The target is the small ubiquitin-related modifier (SUMO) of Erythranthe guttata.

Target sequence: MSTSGEEENQKPIAQPGYVNIKVNSQDGKQVFFRINRNTPLKKLMCAYRAKESLDNSIVFLFNGGRIRETHTPDKLEMKDGDEIDAMSNQIGGATSTDHA

Starting nanobody, numbered sequentially rather than by an antibody scheme: QVQLVESGGGLVQAGGSLRLSCAASGSEFSKYSYGWYRQAPGKQRELVAVIEDEDLLAYADSVEGRSTISSDNAKNTVYLQLSSLKPEDTAVYYCNAKDGDDFSEYNGLDYWGQGTQVTVSS

Structure prediction before any mutation:
């Protein structure tokens, strides 16, 4: 049988059916979400936008791919500690970026 | 229009625990997603925790692992349990309700309570 090599504290084991996801904001902050693996990620995206008082200008990326509202953590095979990047939809306007 | 009343704040020693309550009235409780925010003197209001239902919870970095948000639909009440309190947790804690109708395009319909003071002494 496969060996589980993680000697971490067993206390924070994710509940069956839930996954813990980190959402990275462009300002460097993180928000921690606990979400049911079968719940559409629309719920997380809406919560994040509402919390930030942002309209629908924010896109969400997982492993470099855009997340669709109908995706679930289970369908995207998300695991505890996985990260979603929340980014402004103005990425294409890089010419105004003062990247010295 | 939902009305929110916070309670449970007070003075507590560092390392202690508090349970804050937010009683919601005047509208259907399940129509909203609830959250707790806090504001320390001279600082901006910041997220503490959000609950949409049992399927989604969110916590800020500063309280992750030390806080639990929950709700009791029978009592129309949202709770925030804070443990291992630190002096930097001193703030006014506000309950927030956002209109979470099916479109998630809620926008601009935030409802706030008056806040409850939490003071953590060293």
């Amino acid at each position: 049988m496969s060996t589980s090599g993680e000697e971490e504290n067993q206390k924070p084991i994710a509940q069956p059916g839930y996954v813990n996801i980190k959402v990275n904001s462009q300002d460097g902050k993180q928000v921690f979400f606990r979400i049911n693996r079968n719940t559409p990620l629309k719920k997380l995206m809406c919560a994040y936008r509402a919390k930030e008082s942002l309209d629908n200008s924010i896109v969400f990326l997982f492993n470099g791919g855009r997340i669709r509202e109908t995706h679930t953590p289970d369908k995207l095979e998300m695991k505890d500690g996985d990260e979603i990047d929340a980014m402004s939809n103005q990425i294409g306007g890089a010419t105004s970026t003062d990247h010295a | 229009q939902v009305q929110l009343v916070e309670s449970g704040g007070g003075l507590v020693q560092a390392g202690g625990s508090l349970r804050l309550s937010c009683a919601a009235s005047g509208s259907e409780f399940s129509k909203y997603s609830y959250g707790w925010y806090r504001q320390a003197p001279g600082k901006q209001r910041e997220l503490v925790a959000v609950i949409e239902d049992e399927d989604l919870l969110a916590y800020a970095d500063s309280v992750e692992g030390r806080s639990t948000i929950s709700s009791d639909n029978a009592k129309n009440t949202v709770y925030l349990q804070l443990s291992s309190l630190k002096p930097e947790d001193t703030a006014v804690y506000y309950c927030n309700a956002k209109d979470g109708d099916d479109f998630s395009e809620y926008n601009g319909l935030d409802y706030w309570g008056q806040g409850t003071q939490v003071t953590v002494s060293s």

All structures and outcomes described here are computed predictions, and none comes from an experiment.

## Design 1: S104Y

The starting nanobody is the first reference. Its S104, in CDR3, only grazes K42 and C46 on the target's helix. Should S104Y be made, recognition of the target is predicted to deteriorate. The variant cannot be placed on the target with confidence, so the tyrosine's contacts are unknown. A large ring may be hard to accommodate where a small serine sits.

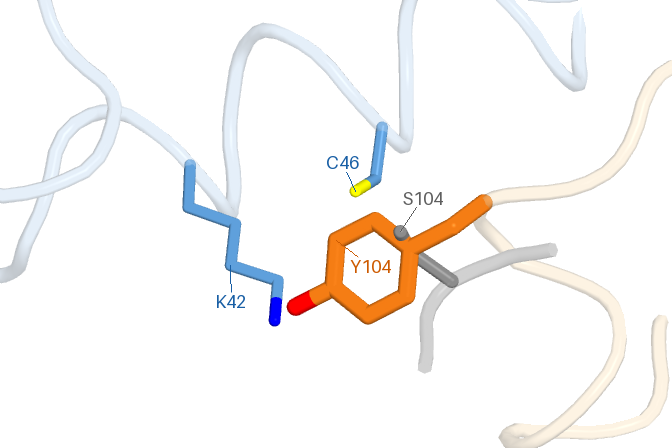
S104Y laid onto the reference pose beside target K42 and C46, with the old side chain gray, the new one orange and target residues blue. Each close-up shows one of several predicted models, with close polar atoms joined by dashes; a bond that most other predictions lack is treated as absent in the text.

## Design 2: F103P

The neighboring CDR3 residue, F103, has no consistent contact with the target. With F103P, the modeled complex seems about as tightly bound as the reference. The proline rests against the target's C46, but this contact brings no evident gain, perhaps because it buries little surface. F103 is retained.

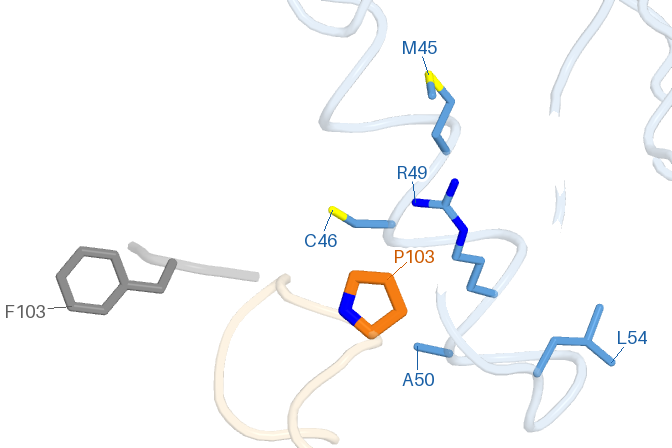
F103P near target C46, R49 and A50, with the old binder laid onto the new pose.

## Design 3: A58F

In CDR2, the methyl group of A58 lies against F33 of a target strand. What is modeled in this case is A58F, and it appears to impair binding. No reliable pose emerges. Although phenylalanine suits a nonpolar neighbor chemically, its broad, rigid ring may be the wrong shape for the space beside F33.

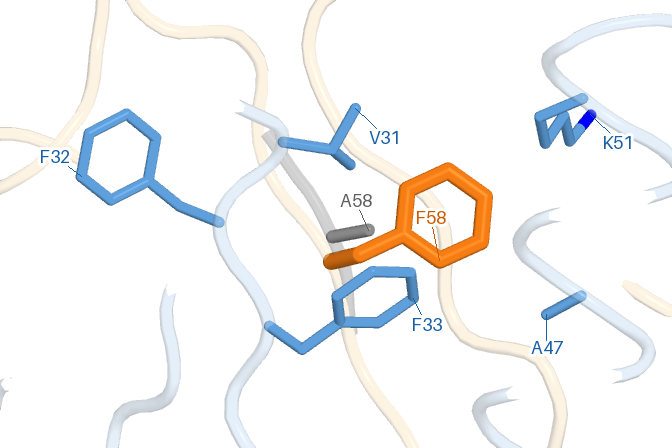
A58F with target V31, F32, F33, A47 and K51.

## Design 4: D55P

D55 of CDR2 forms a main-chain hydrogen bond with the target's N36 and leans on N36 and T39. Swap in D55P and the nanobody is predicted to end up a much weaker binder. Its placement becomes uncertain. Proline has no amide hydrogen and restricts the backbone, so it probably disturbs the pairing with N36, besides removing a negative charge near the target's K43.

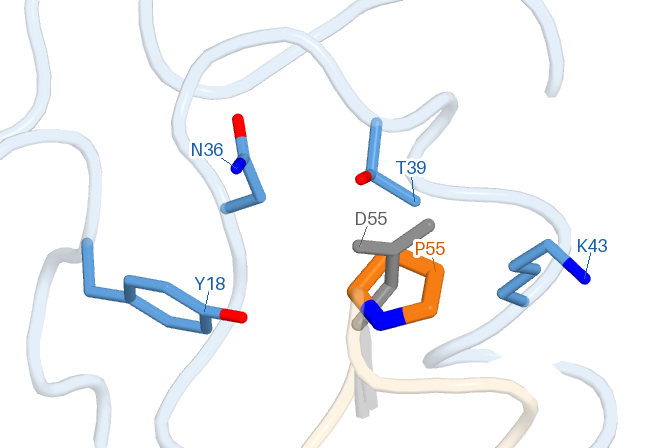
D55P with target Y18, N36, T39 and K43.

## Design 5: D53L/Y59L

Two CDR2 residues change together: D53, which forms a salt bridge with the target's K43, and Y59, whose backbone hydrogen-bonds to that of the target's F32. The predicted interface for D53L/Y59L is likely worse than that of the reference. There is no dependable pose to inspect. Leucine cannot preserve the salt bridge, and losing the tyrosine ring could unsettle the backbone pairing, but the two effects cannot be separated.

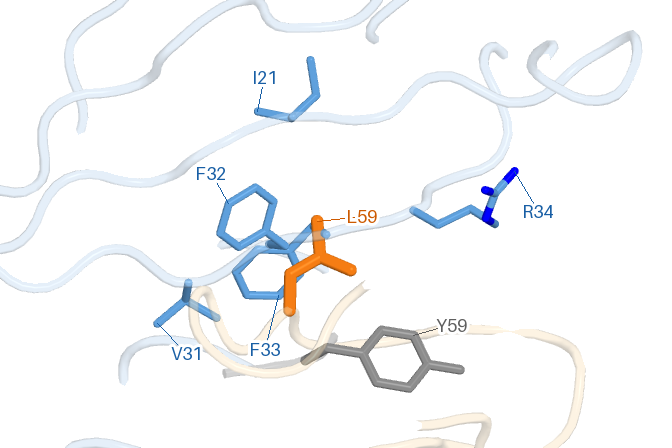
Y59L laid onto the reference pose, with target V31, F32, F33 and R34.

## Design 6: L57F/F103Y

L57 in CDR2 shares a backbone hydrogen bond with the target's R34 and also lies against that residue, while F103 in CDR3 has no lasting partner. Should L57F/F103Y be made, recognition of the target is expected to improve. F57 keeps both interactions with R34 and also reaches the target's Y18, and Y103 settles against A47 on the target's helix. An aromatic face is well suited to arginine and tyrosine neighbors, but either replacement, or both, could account for the gain. This design becomes the reference.

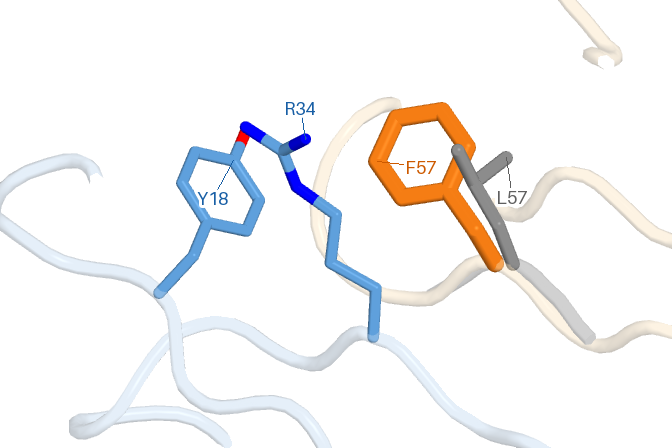
L57F with target Y18 and R34.

## Design 7: L56W

The binder's L56 sits between the target's strand and helix, touching F33 and I35 on one side and K43 and L44 on the other. With L56W, the modeled complex seems far more loosely bound. The model no longer settles on a binding arrangement. Leucine probably fills this largely nonpolar pocket already, and an indole could force the neighboring backbones apart.

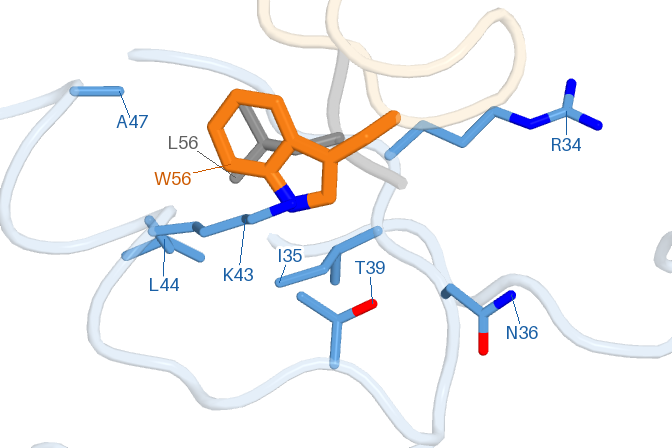
L56W laid onto the reference pose, with target I35, K43, L44 and A47 among the surrounding residues.

## Design 8: L56Y/Y103V

One replacement again alters L56, in the pocket formed by the target's F33, I35, K43 and L44, and the other shortens Y103, which touches the target's A47. What is modeled here is L56Y/Y103V, and it appears to impair binding severely. No trustworthy pose results. Given the response to tryptophan, an oversized ring at 56 is a plausible cause, although the loss of the ring at 103 may also contribute.

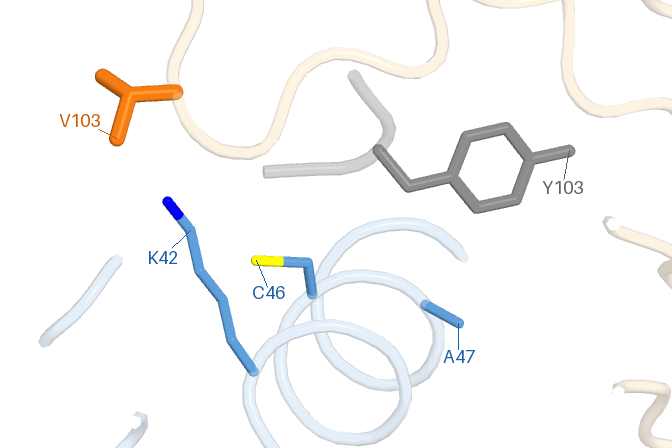
Y103V laid onto the reference pose, with target K42, C46 and A47.

## Design 9: D55H

In the present reference, D55 pairs through its backbone with the target's N36, touches T39 and forms a salt bridge with K43. Swap in D55H and the nanobody comes out a weaker binder in the prediction. Histidine preserves the backbone bond, hydrogen-bonds to T39 and lies against K43, but the salt bridge is gone. Since both proline and histidine do worse than aspartate, the negative charge seems to matter here, and a neutral contact with the lysine appears a poor substitute.

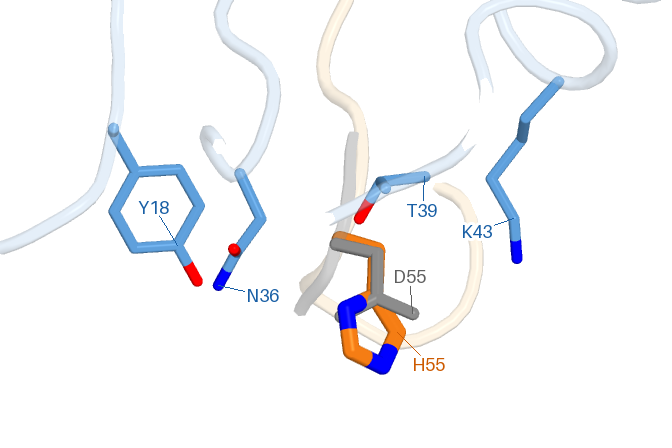
D55H with target Y18, N36, T39 and K43.

## Design 10: S104Y

This replacement returns in a background containing F57 and Y103, where S104 makes no regular contact with the target. The computed interface for S104Y is likely poorer than that of the reference. This time the tyrosine can be placed, and it lies against the target's C46. The added contact does not explain the decline; the ring may impose a cost on the conformation of CDR3.

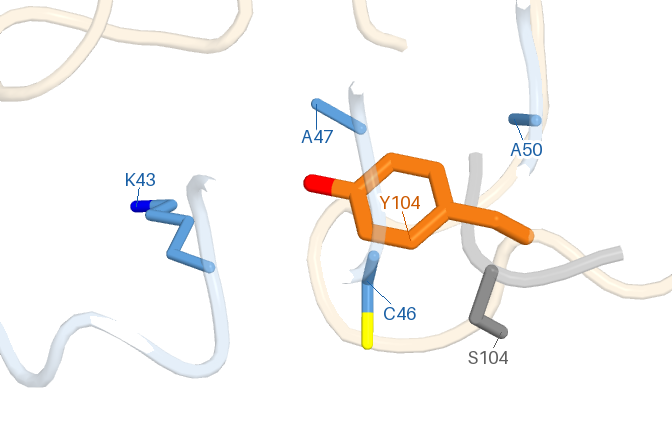
S104Y near target K43, C46, A47 and A50, with the old binder laid onto the new pose.

## Design 11: S104L

S104, still without a stable partner on the target, is now exchanged for an aliphatic residue. Should S104L be made, recognition is predicted to deteriorate. Leucine finds no stable partner either, so the contacts offer no explanation. Together with the tyrosine results, this suggests that the loop prefers a small, polar residue at 104.

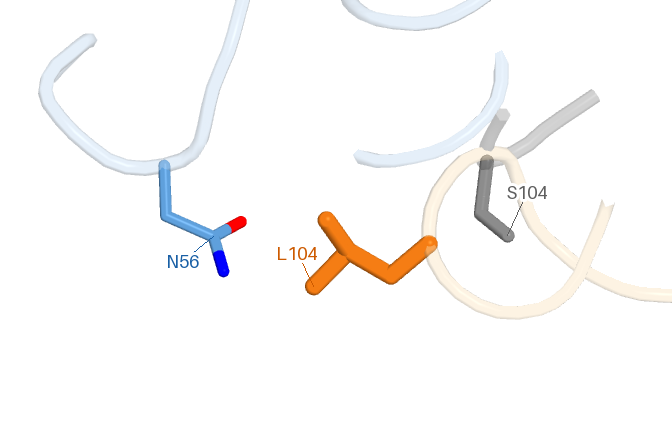
S104L and target N56, with the old binder laid onto the new pose.

## Design 12: F57W

The binder's F57 rests on the target's Y18 and R34 and maintains the backbone hydrogen bond to R34. With F57W, the predicted complex seems more tightly bound. Tryptophan keeps all these interactions, and nearby D55 gains a hydrogen bond to the target's T39. The broader indole probably covers the tyrosine and arginine more fully, and may seat CDR2 a little differently. Side chains along a strand point alternately to opposite faces, which would explain why 57 has room for a ring that 56 does not. W57 is carried forward in the new reference.

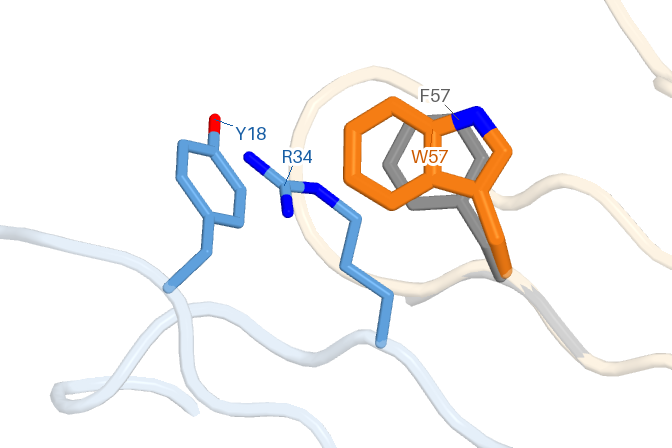
F57W with target Y18 and R34.

## Design 13: A58D

A58 still makes its single nonpolar contact, with the target's F33. What is modeled in this case is A58D, and it appears to weaken binding greatly. The variant has no convincing pose. Aspartate would presumably have to shed water to sit against the phenyl ring, a heavy cost for a charged group on a nonpolar surface.

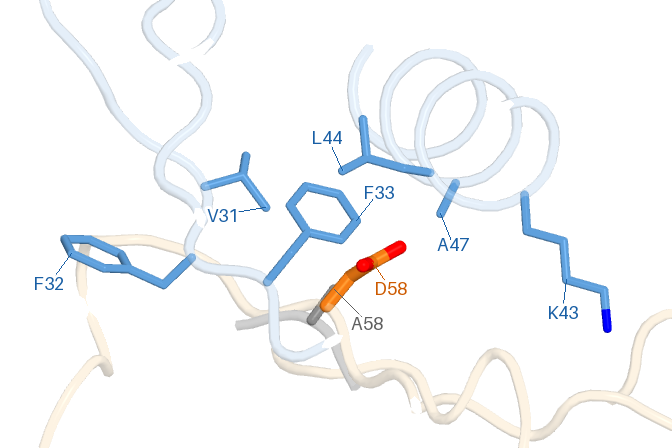
A58D laid onto the reference pose, with target V31, F33, L44 and A47 among the nearby residues.

## Design 14: E52F

E52 of CDR2 makes only glancing contact with the target's K43. Swap in E52F and the nanobody is expected to be a far weaker binder. The phenylalanine reaches the target's A47, and the surrounding contacts shift. The binder's D53 gains a salt bridge to K43, while D55 comes to rest against the target's N36 and loses both its own bridge to K43 and its hydrogen bond to T39. The ring may displace the loop, and the replacement also removes an acidic group near the lysine. A residue with little direct contact can thus still support its neighbors.

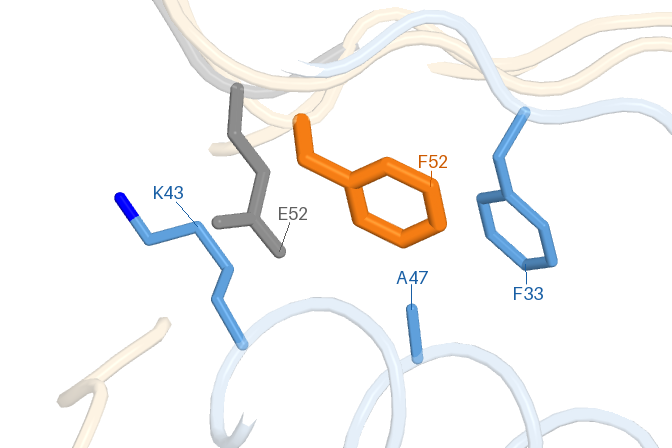
E52F with target F33, K43 and A47.

## Design 15: L56I

Here L56, enclosed by the target's F33, I35, K43 and L44, is replaced by its isomer. The predicted interface for L56I is likely much worse than that of the reference. The binder can no longer be positioned with any certainty. Isoleucine matches leucine in size and is similarly hydrophobic, but it branches one carbon closer to the backbone. Taken with the aromatic replacements, this implies a pocket that selects for shape as well as volume.

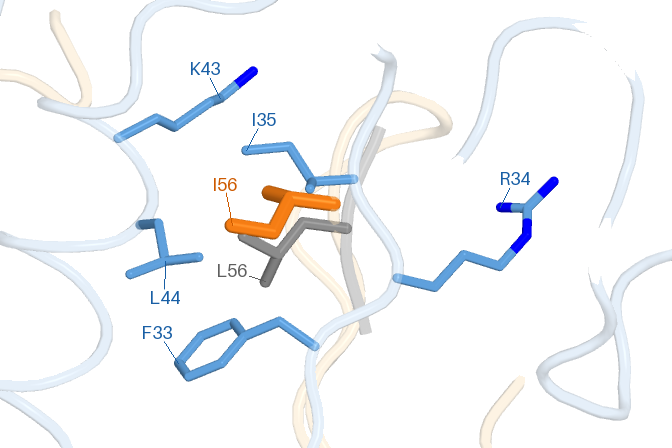
L56I with target F33, R34, I35, K43 and L44.

## Design 16: A58M

A58, whose only partner is the target's F33, now receives a long, unbranched side chain. Should A58M be made, recognition of the target is predicted to improve. Methionine keeps the F33 contact and extends to V31 on the target's strand and to A47 and K51 on its helix. Alanine apparently leaves this groove partly empty. A flexible, nonpolar chain can probably follow its contours, whereas phenylalanine is too rigid and aspartate too polar. This design is adopted as the reference.

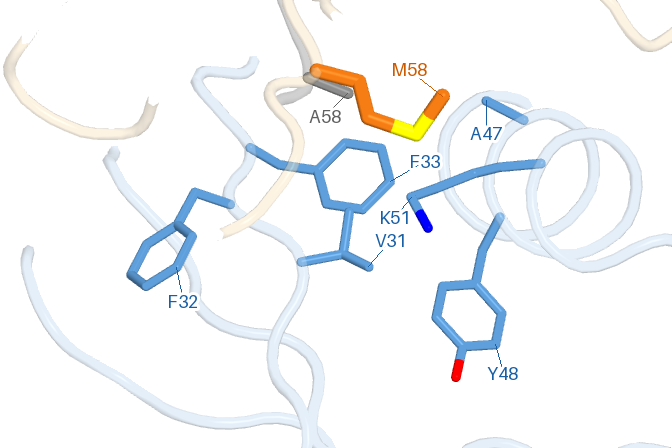
A58M with target V31, F33, A47, Y48 and K51.

## Design 17: Y106A

Y106 lies in CDR3 and has no persistent contact with the target. With Y106A, the computed complex seems more loosely bound. Alanine makes no steady contact either, but the binder's Y103 loses a contact it has in the reference, with the target's C46. The ring at 106 may therefore act indirectly, bracing the loop that presents Y103 to the helix.

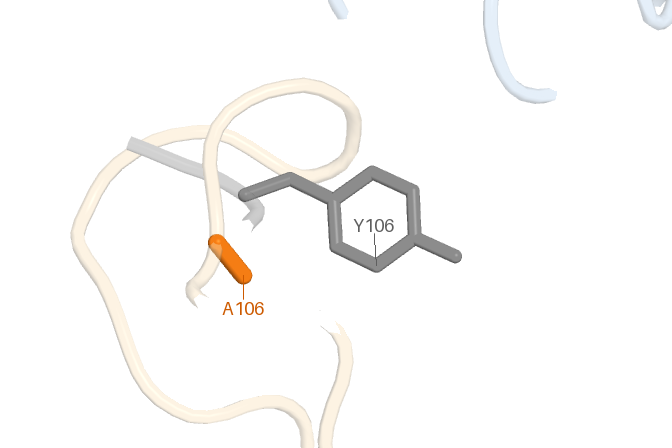
Y106A, with no target residue near enough to be drawn.

## Design 18: E105R

The adjacent E105 also lacks a steady partner on the target. What is modeled here is the charge reversal E105R, and it appears to leave binding essentially unaffected. Arginine likewise stays clear of the target, so the position probably faces solvent, where either charge is acceptable. The reference keeps E105.

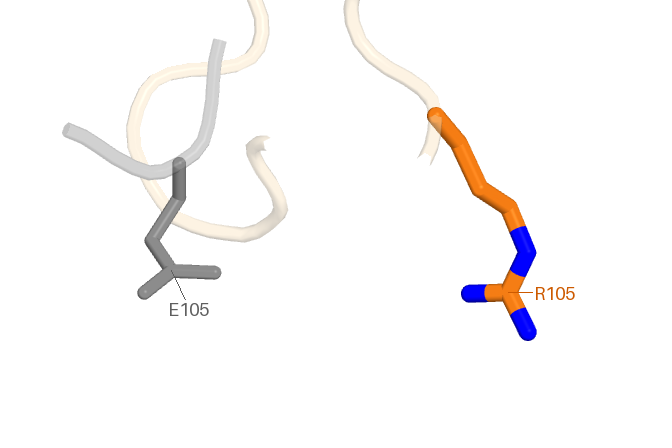
E105R, with the old binder laid onto the new pose and no target residue within drawing range.

## What the target favors

The best design overall is design 16, which carries L57W/A58M/F103Y. It is predicted to bind far better than the starting nanobody, and its interface is modeled with confidence.

Final sequence: QVQLVESGGGLVQAGGSLRLSCAASGSEFSKYSYGWYRQAPGKQRELVAVIEDEDLWMYADSVEGRSTISSDNAKNTVYLQLSSLKPEDTAVYYCNAKDGDDYSEYNGLDYWGQGTQVTVSS

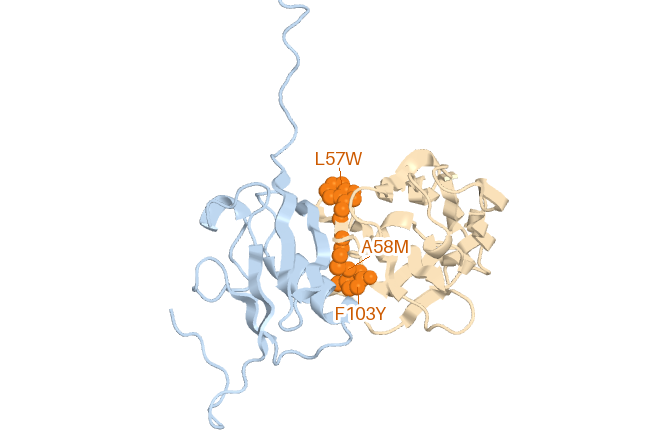
The whole final complex, with the target pale blue, the binder pale orange and the side chains that differ from the start as orange spheres.

The predictions favor a CDR2 that runs along the target's strand, with the backbones of binder residues 55, 57 and 59 bonded to target N36, R34 and F32. On the face toward the helix, they favor leucine at 56, against target F33, K43 and L44, and a flexible, nonpolar methionine at 58, spanning V31, F33, A47 and K51. On the other face, 57 does best with a large aromatic ring over target Y18 and R34.

Acidic residues suit the surroundings of the target's K43, which forms salt bridges with the binder's D55 and D102 in the final model. CDR3 covers the helix, with Y103 on target C46, A47 and A50 and a small serine at 104 beside K42 and C46, although the separate value of Y103 is not established. At the margins, framework L47 touches target K51, while framework D61 and E64 touch target F32.

The predictions argue against rings or isoleucine at binder position 56, phenylalanine or aspartate at 58, loss of the aspartate at 55, and bulky residues at 104. They also favor keeping E52 and Y106, which seem to support the interface while contributing little direct contact.